Interviewer: The target is the rice two-component response regulator ORR12: MSSPHVLVVDDTLVDRHVVSMALMRHNVRVTAVESVMQALMFLDSEHDVNMIVSDYCMPDMTGYDLLMEVKKSPKLAHLPVVIASSDNIPERIRKCLDGGAKDYILKPVKIVDLPRILNYI

The starting antibody Fv, numbered sequentially along each chain, is: VH: QVQLVQSGAEVKKPGASVKVSCKASGYTFTINLINWVRQAPRQGLEWMGMIDPGSGETRYAQKFKDRVTMTRDTSTSTVYMELSSLRSEDTAVYYCARLESGPSPTLKEYWGQGTLVTVSS VL: DIVMTQTPLSLSVTPGQPASISCRSSESSDEDDDFYLFYWYLHKPGQPPQLLIYLVDKRTSGVPDRFSGSGSGTDFTLKISRVEAEDVGVYYCMQEYDAVFTFGGGTKVEIK

Structure prediction before any mutation:
Amino acid sequence: MSSPHVLVVDDTLVDRHVVSMALMRHNVRVTAVESVMQALMFLDSEHDVNMIVSDYCMPDMTGYDLLMEVKKSPKLAHLPVVIASSDNIPERIRKCLDGGAKDYILKPVKIVDLPRILNYI
Amino acid sequence: QVQLVQSGAEVKKPGASVKVSCKASGYTFTINLINWVRQAPRQGLEWMGMIDPGSGETRYAQKFKDRVTMTRDTSTSTVYMELSSLRSEDTAVYYCARLESGPSPTLKEYWGQGTLVTVSS
Amino acid sequence: DIVMTQTPLSLSVTPGQPASISCRSSESSDEDDDFYLFYWYLHKPGQPPQLLIYLVDKRTSGVPDRFSGSGSGTDFTLKISRVEAEDVGVYYCMQEYDAVFTFGGGTKVEIK
Repeated sequence: MSSPHVLVVDDTLVDRHVVSMALMRHNVRVTAVESVMQALMFLDSEHDVNMIVSDYCMPDMTGYDLLMEVKKSPKLAHLPVVIASSDNIPERIRKCLDGGAKDYILKPVKIVDLPRILNYI
Repeated sequence: QVQLVQSGAEVKKPGASVKVSCKASGYTFTINLINWVRQAPRQGLEWMGMIDPGSGETRYAQKFKDRVTMTRDTSTSTVYMELSSLRSEDTAVYYCARLESGPSPTLKEYWGQGTLVTVSS
Repeated sequence: DIVMTQTPLSLSVTPGQPASISCRSSESSDEDDDFYLFYWYLHKPGQPPQLLIYLVDKRTSGVPDRFSGSGSGTDFTLKISRVEAEDVGVYYCMQEYDAVFTFGGGTKVEIK
């Protein structure tokens, strides 16, 4: 039985590192990319991703844009998407959840967030 | 093959500054954090800080935050650590290191060879 | 500021006997207990530090299985089931939180 595989999408190296190490501590396989376009290119190939954890604010495309691309794709729509953002903006949170995100987590990702995040797999 | 090559040993007087360089090769310079660690004679290891080579973002240990500046030059794939207002207790071997970071297929650390900085009156 | 306290400060071990090194983080009483990531290093003079254990309990490739890490919250332990001559050196724990790292004070391990 293989461990879960999470795709982490974040343009900030420090934030990408912190989320990835927290996931790996819980025996999760992690692939980390720095943009929505890199994420979509990875997801277009053969992969075994079980969840996407994405930042919101990224150059060119947002985590919401990634969410929409994932949810409109018949191949990918089943993937849970969690948004991890520094911004506690109620309208943005509602927009992401209404758009099909499983959750919206404030950075830095905390211990209490990890069981909830992993339950969506 | 990954290498981190540091500048040579330095002798400084109290009150001066020192700038140690660390040239990275064998990988894409911007994909991993670079950390600085020192060890004074007969002392333990001390983490001084890190730099994101892509963005230039830094995090510093509280002990050093007022005296340390870390920078990089992406055109030469080189990071720098500058320590100012030197004291005799700053005599140490200074290392740059690519420590465990991000979801790399290889979880390998790479360390520079160390740079001896001697502060004497 | 986080302080990492290692015990003991030194350890003299008969070859083939077990050794145990403890590390405690000063960060306490907070709901963040399980978010701290711990690492164990062996440092021999004239060499860079060698990572033995990462993410609390995971052995780095090539590290013998006589080394094991454990712990949670603020208390972490490195165990060596049978100490060998090549294990002599200074052992450091290191904590990571939000990409900020802190080394413990070190534990010198010697063969008697």

Designer: Every structure and effect on binding here is a computed prediction, not a measurement.

Interviewer: Does binding rise after VH R59A and VL D34V?

Designer: No, it is predicted to fall. VH A59 loses arginine's glancing contact with target V14, and VL V34 only brushes target I111, where aspartate packed. The pose shifts, costing VL E96 its hydrogen bond to target H17, which may contribute.

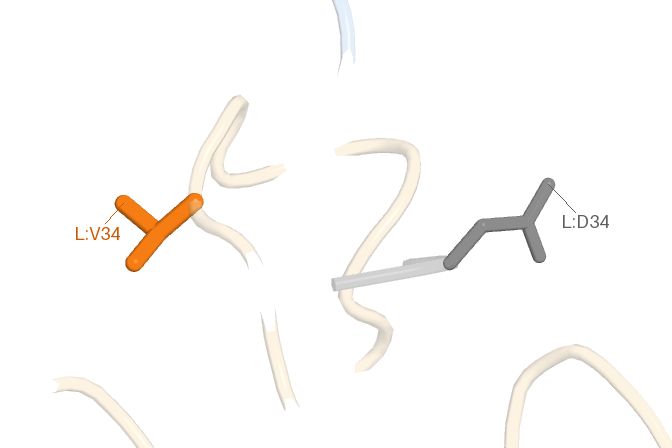
VL D34V, old side chain gray and new orange, with the old binder overlaid on the new pose and no target residue (otherwise blue) near enough to draw. Dashes in these pictures mark polar contacts in a single prediction; the text goes by what most predictions agree on, which may be fewer bonds.

Interviewer: What's the verdict on VH E100L with VL F35L?

Designer: Indifferent: no real predicted change. VL L35 settles against target A22, R25 and I111, where phenylalanine made only light contact, but VH L100 loosens glutamate's hold on target M21. Gain and loss may cancel, and the start remains the running best.

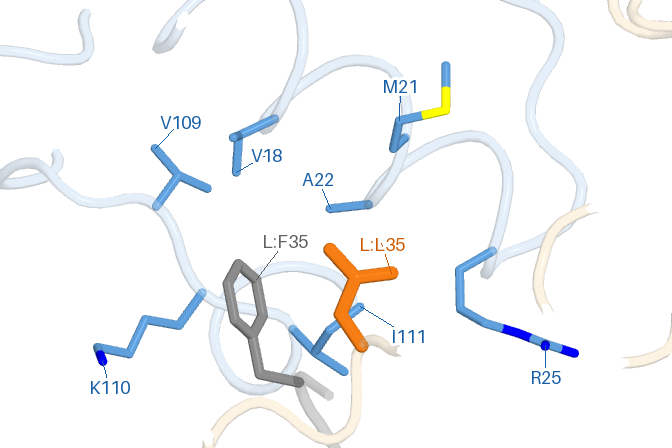
VL F35L, with target A22, R25 and I111.

Interviewer: Suppose I introduce VH S101Q and P103K. What happens?

Designer: Predicted binding probably decreases. In CDR-H3, VH Q101 trades packing on target H17 for a hydrogen bond to S20 and contact with M24. VH K103 meets target H5 and R29 instead of T31 and A32. Losing proline's rigidity might outweigh the new bonds.

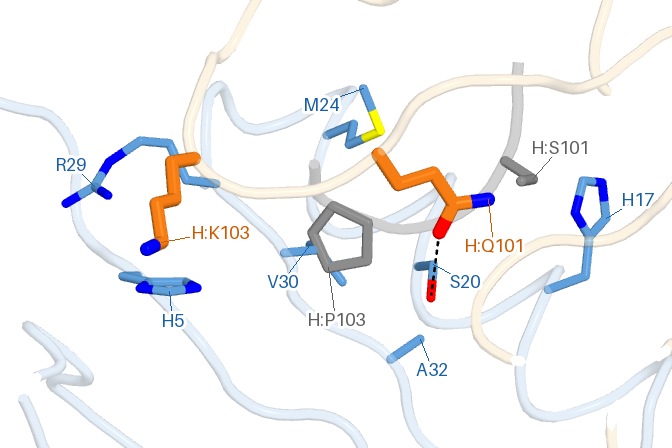
VH S101Q and P103K, overlaid on the new pose, with target H5, S20, M24 and R29.

Interviewer: Does binding rise with VH G102L plus VL S29Y and D98Q?

Designer: No, the prediction stays flat. VH L102 rests against target R16 and S20, whereas glycine grazed M24. VL position 29 stays off the target and 98 stays marginal, so neither appears to add much.

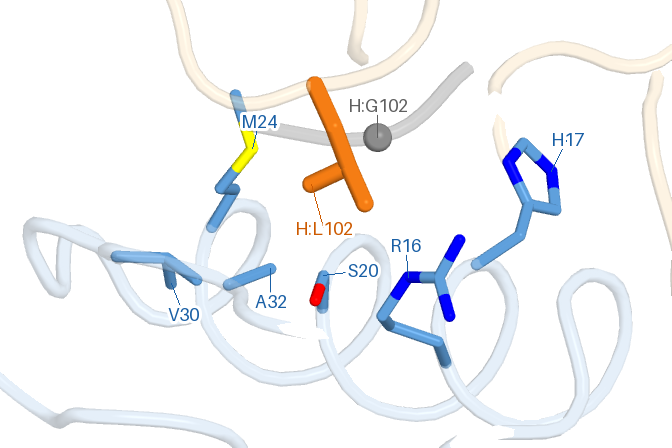
VH G102L, with target R16, S20 and M24.

Interviewer: What's the verdict on VH R59I with E100L?

Designer: Unfavorable: far weaker predicted binding. These remove charged side chains beside target V14 and M21. No reliable pose emerges, so contacts cannot explain the drop.

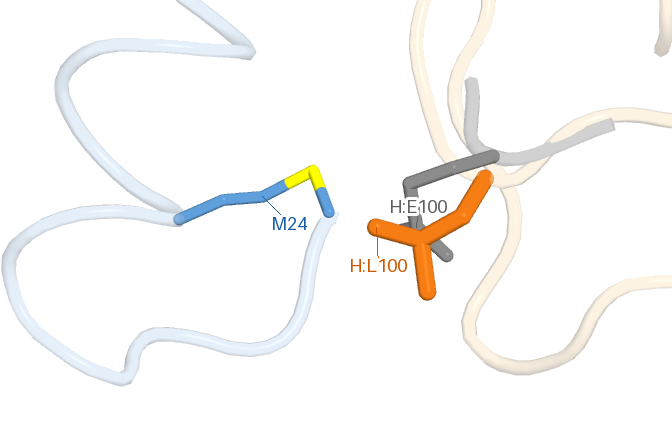
VH E100L, overlaid on the new pose, with target M24.

Interviewer: And if I introduce VH D52M and E100N?

Designer: Predicted binding decreases. VH M52 lies against target L13, as aspartate did, while the shorter VH N100 only skims target H17 and M21. Lost packing on M21 may matter, though neither substitution is isolated.

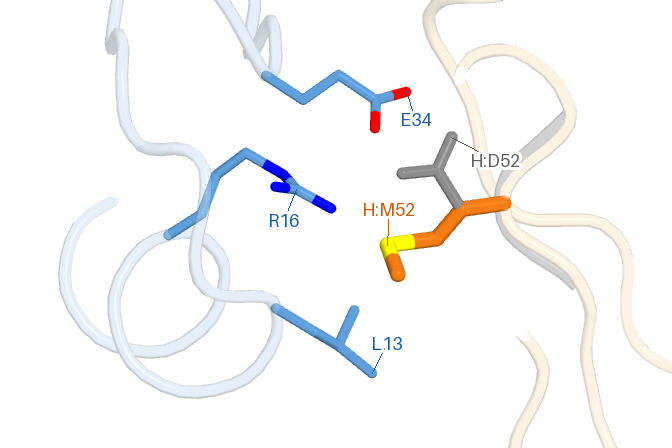
VH D52M, overlaid on the new pose, with target L13, R16 and E34.

Interviewer: Does binding rise after VH E57Q and VL D34L?

Designer: No, the prediction is a probable fall. VL L34 extends beyond target I111 to A22, V109, K110 and L114, a largely hydrophobic patch suited to leucine. But VH Q57 eases off target V14, and VL L55 and E96 lose packing on target R25 and H17, perhaps offsetting that gain.

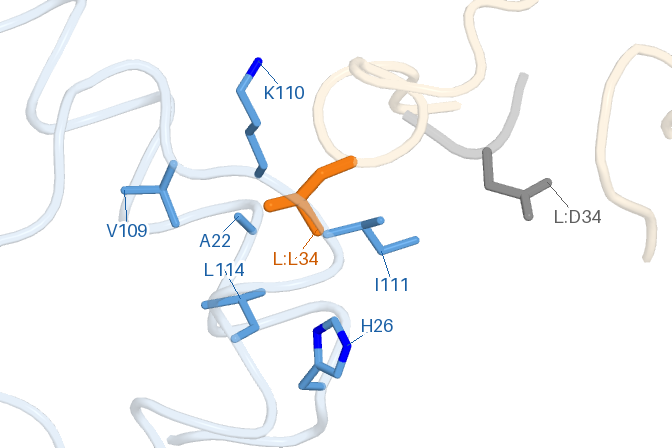
VL D34L, overlaid on the new pose, with target A22, V109, I111 and L114.

Interviewer: What's the verdict on VH I31F with VL F35W and E96Y?

Designer: Unfavorable: much weaker predicted binding, without a trustworthy pose. All three add bulk, and VL E96Y replaces a hydrogen-bond partner of target H17. Crowding or loss of that bond is only a guess.

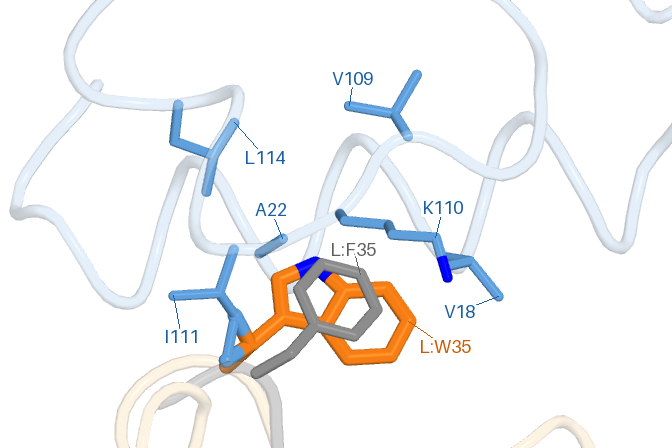
VL F35W, with target V18, A22, I111 and L114.

Interviewer: Say I introduce VL F35P, V56D and E96D. What happens?

Designer: Modelled binding probably decreases. VL P35 gains packing on target V18 and I111, VL D56 turns contact with target R25 into a salt bridge, and VL D96 keeps the bond to target H17. These contacts don't explain the decline. The start is still the running best.

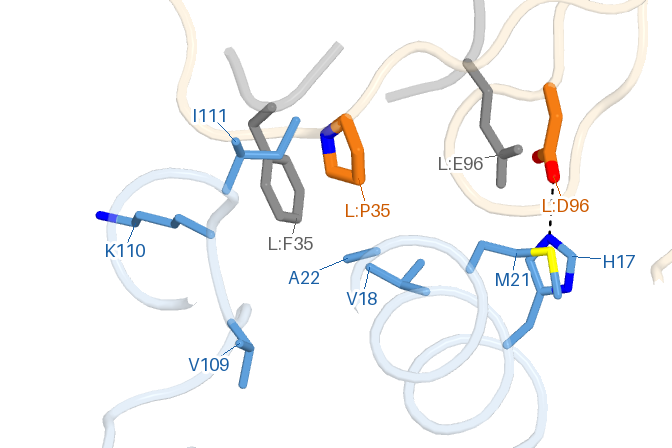
VL F35P and E96D, with target H17, V18 and I111.

Interviewer: Does binding rise after VH S101A and VL L37F?

Designer: Yes, predicted binding rises greatly, making this the running best. Leucine at VL 37 touched target M21 and R25; phenylalanine covers V18, M21 and A22, a hydrophobic helix face that plausibly suits a broad ring. VH A101 gives up packing on target H17, and the shifted pose brings CDR-H1 hydrogen bonds to target R16 and E34. Neither substitution can take sole credit.

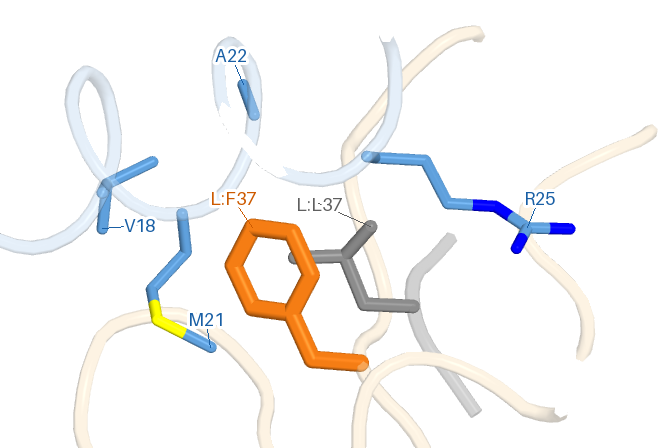
VL L37F, with target V18, M21, A22 and R25.

Interviewer: What's the verdict on adding VH E57Q and L99Q?

Designer: Unfavorable: far weaker predicted binding. VH position 57, previously clear of the target, now touches T12 and hydrogen-bonds to D15, but in a different pose. VH position 99 only grazes target H17 either way, so a polar glutamine there may instead disturb the support for CDR-H3.

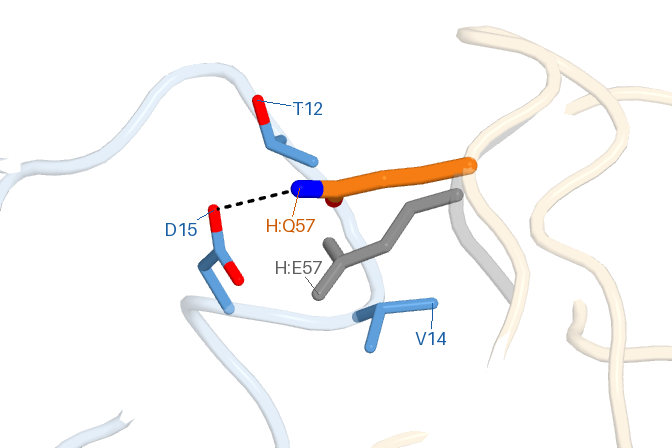
VH E57Q, overlaid on the new pose, with target T12, V14 and D15.

Interviewer: What if I introduce VL D30E, D33G and V56D?

Designer: Predicted binding increases, and all three join the running best. VL D56 forms a salt bridge with target R25, which valine hardly reached. VL G33 sheds aspartate's side-chain contacts with target I111 and V112 but keeps the backbone bond to I111. VL position 30 stays out of contact. The bridge may help, though it also appeared in round nine's probable decline.

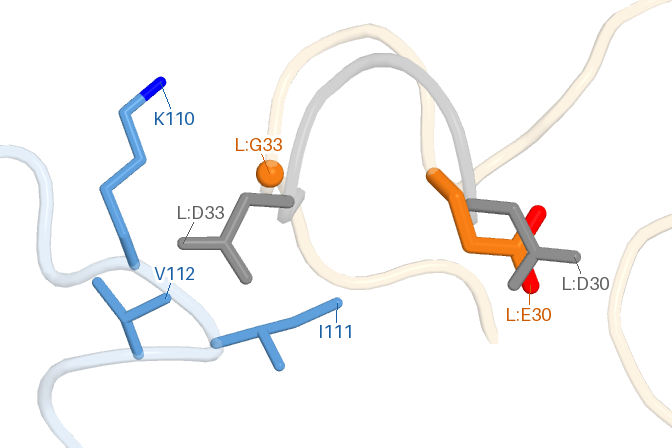
VL D33G and D30E, with target K110, I111 and V112.

Interviewer: Does binding rise with VH G102L plus VL D34L and D98L?

Designer: No, it is predicted to stay level, so none is kept. VH L102 exchanges a backbone bond with target V30 for packing on S20 and A32. VL L34 swaps a salt bridge to target K110 for packing on P108 and K110. VL position 98 remains peripheral. The trades seem roughly even.

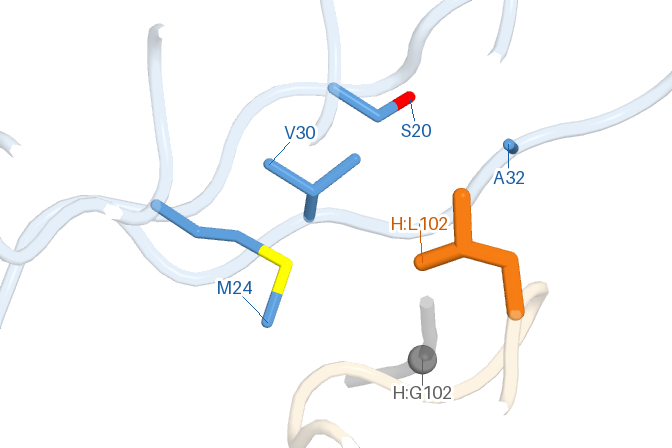
VH G102L, overlaid on the new pose, with target S20, V30 and A32.

Interviewer: What's the verdict on VH E57Q with VL F101Y?

Designer: Favorable: slightly stronger predicted binding, and both are kept. Glutamate made no lasting contact, but VH Q57, whose amide can donate and accept hydrogen bonds, engages the backbone of target D11 and L13. VL Y101 just reaches target H17. VH D52 gains a salt bridge to target R16 but nears the like-charged E34, and CDR-H1 loses contacts, perhaps limiting the gain.

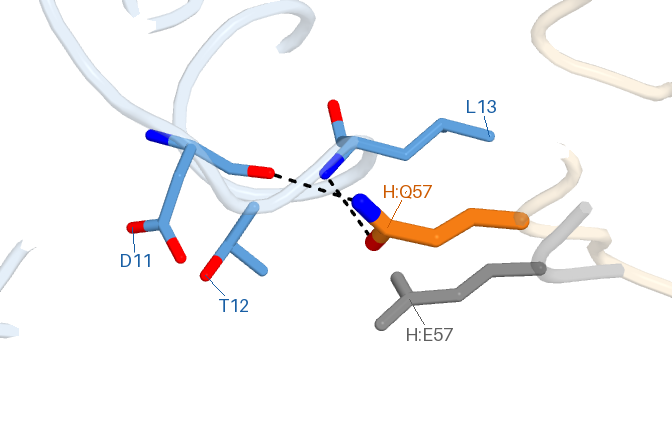
VH E57Q, overlaid on the new pose, with target D11, T12 and L13.

Interviewer: Which design is best overall?

Designer: This last one, predicted to bind far better than the start. It carries VH E57Q and S101A with VL D30E, D33G, L37F, V56D and F101Y: VH: QVQLVQSGAEVKKPGASVKVSCKASGYTFTINLINWVRQAPRQGLEWMGMIDPGSGQTRYAQKFKDRVTMTRDTSTSTVYMELSSLRSEDTAVYYCARLEAGPSPTLKEYWGQGTLVTVSS VL: DIVMTQTPLSLSVTPGQPASISCRSSESSEEDGDFYFFYWYLHKPGQPPQLLIYLDDKRTSGVPDRFSGSGSGTDFTLKISRVEAEDVGVYYCMQEYDAVYTFGGGTKVEIK

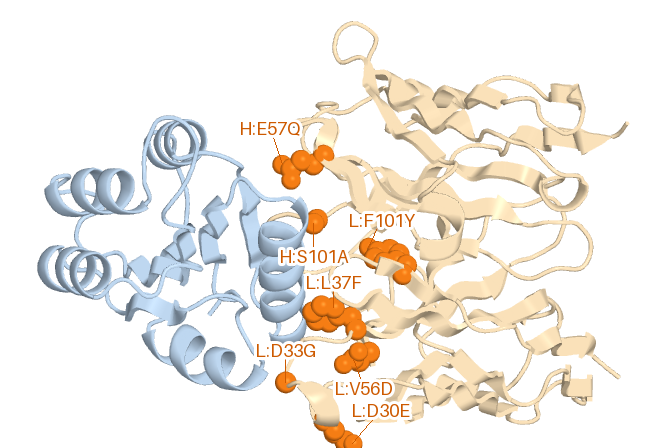
The final complex, target pale blue and binder pale orange, with side chains that differ from the start as orange spheres.

Interviewer: What does this target want from a binder?

Designer: The predictions favor hydrophobic cover for its helices: aromatic VL F35 on target V18, A22, I111 and L114, VL F37 and L55 around target M21, and VH L33 on target L13 and H17.

Around that, they favor polar partners. Acidic VL D56, VL D34 and VH D52 pair with target R25, K110 and R16, respectively. VL E96 and K58 hydrogen-bond to target H17 and N27, while VL G33 and VH Q57 engage the target's backbone.

They argue against replacing VH R59, L99 or E100, or VL E96, since no round doing so improves, although each involves other substitutions. Extra leucine packing at VH 102 or VL 34 brings no net gain in these combinations. Context matters too: VH E57Q appears in losing designs as well as the best.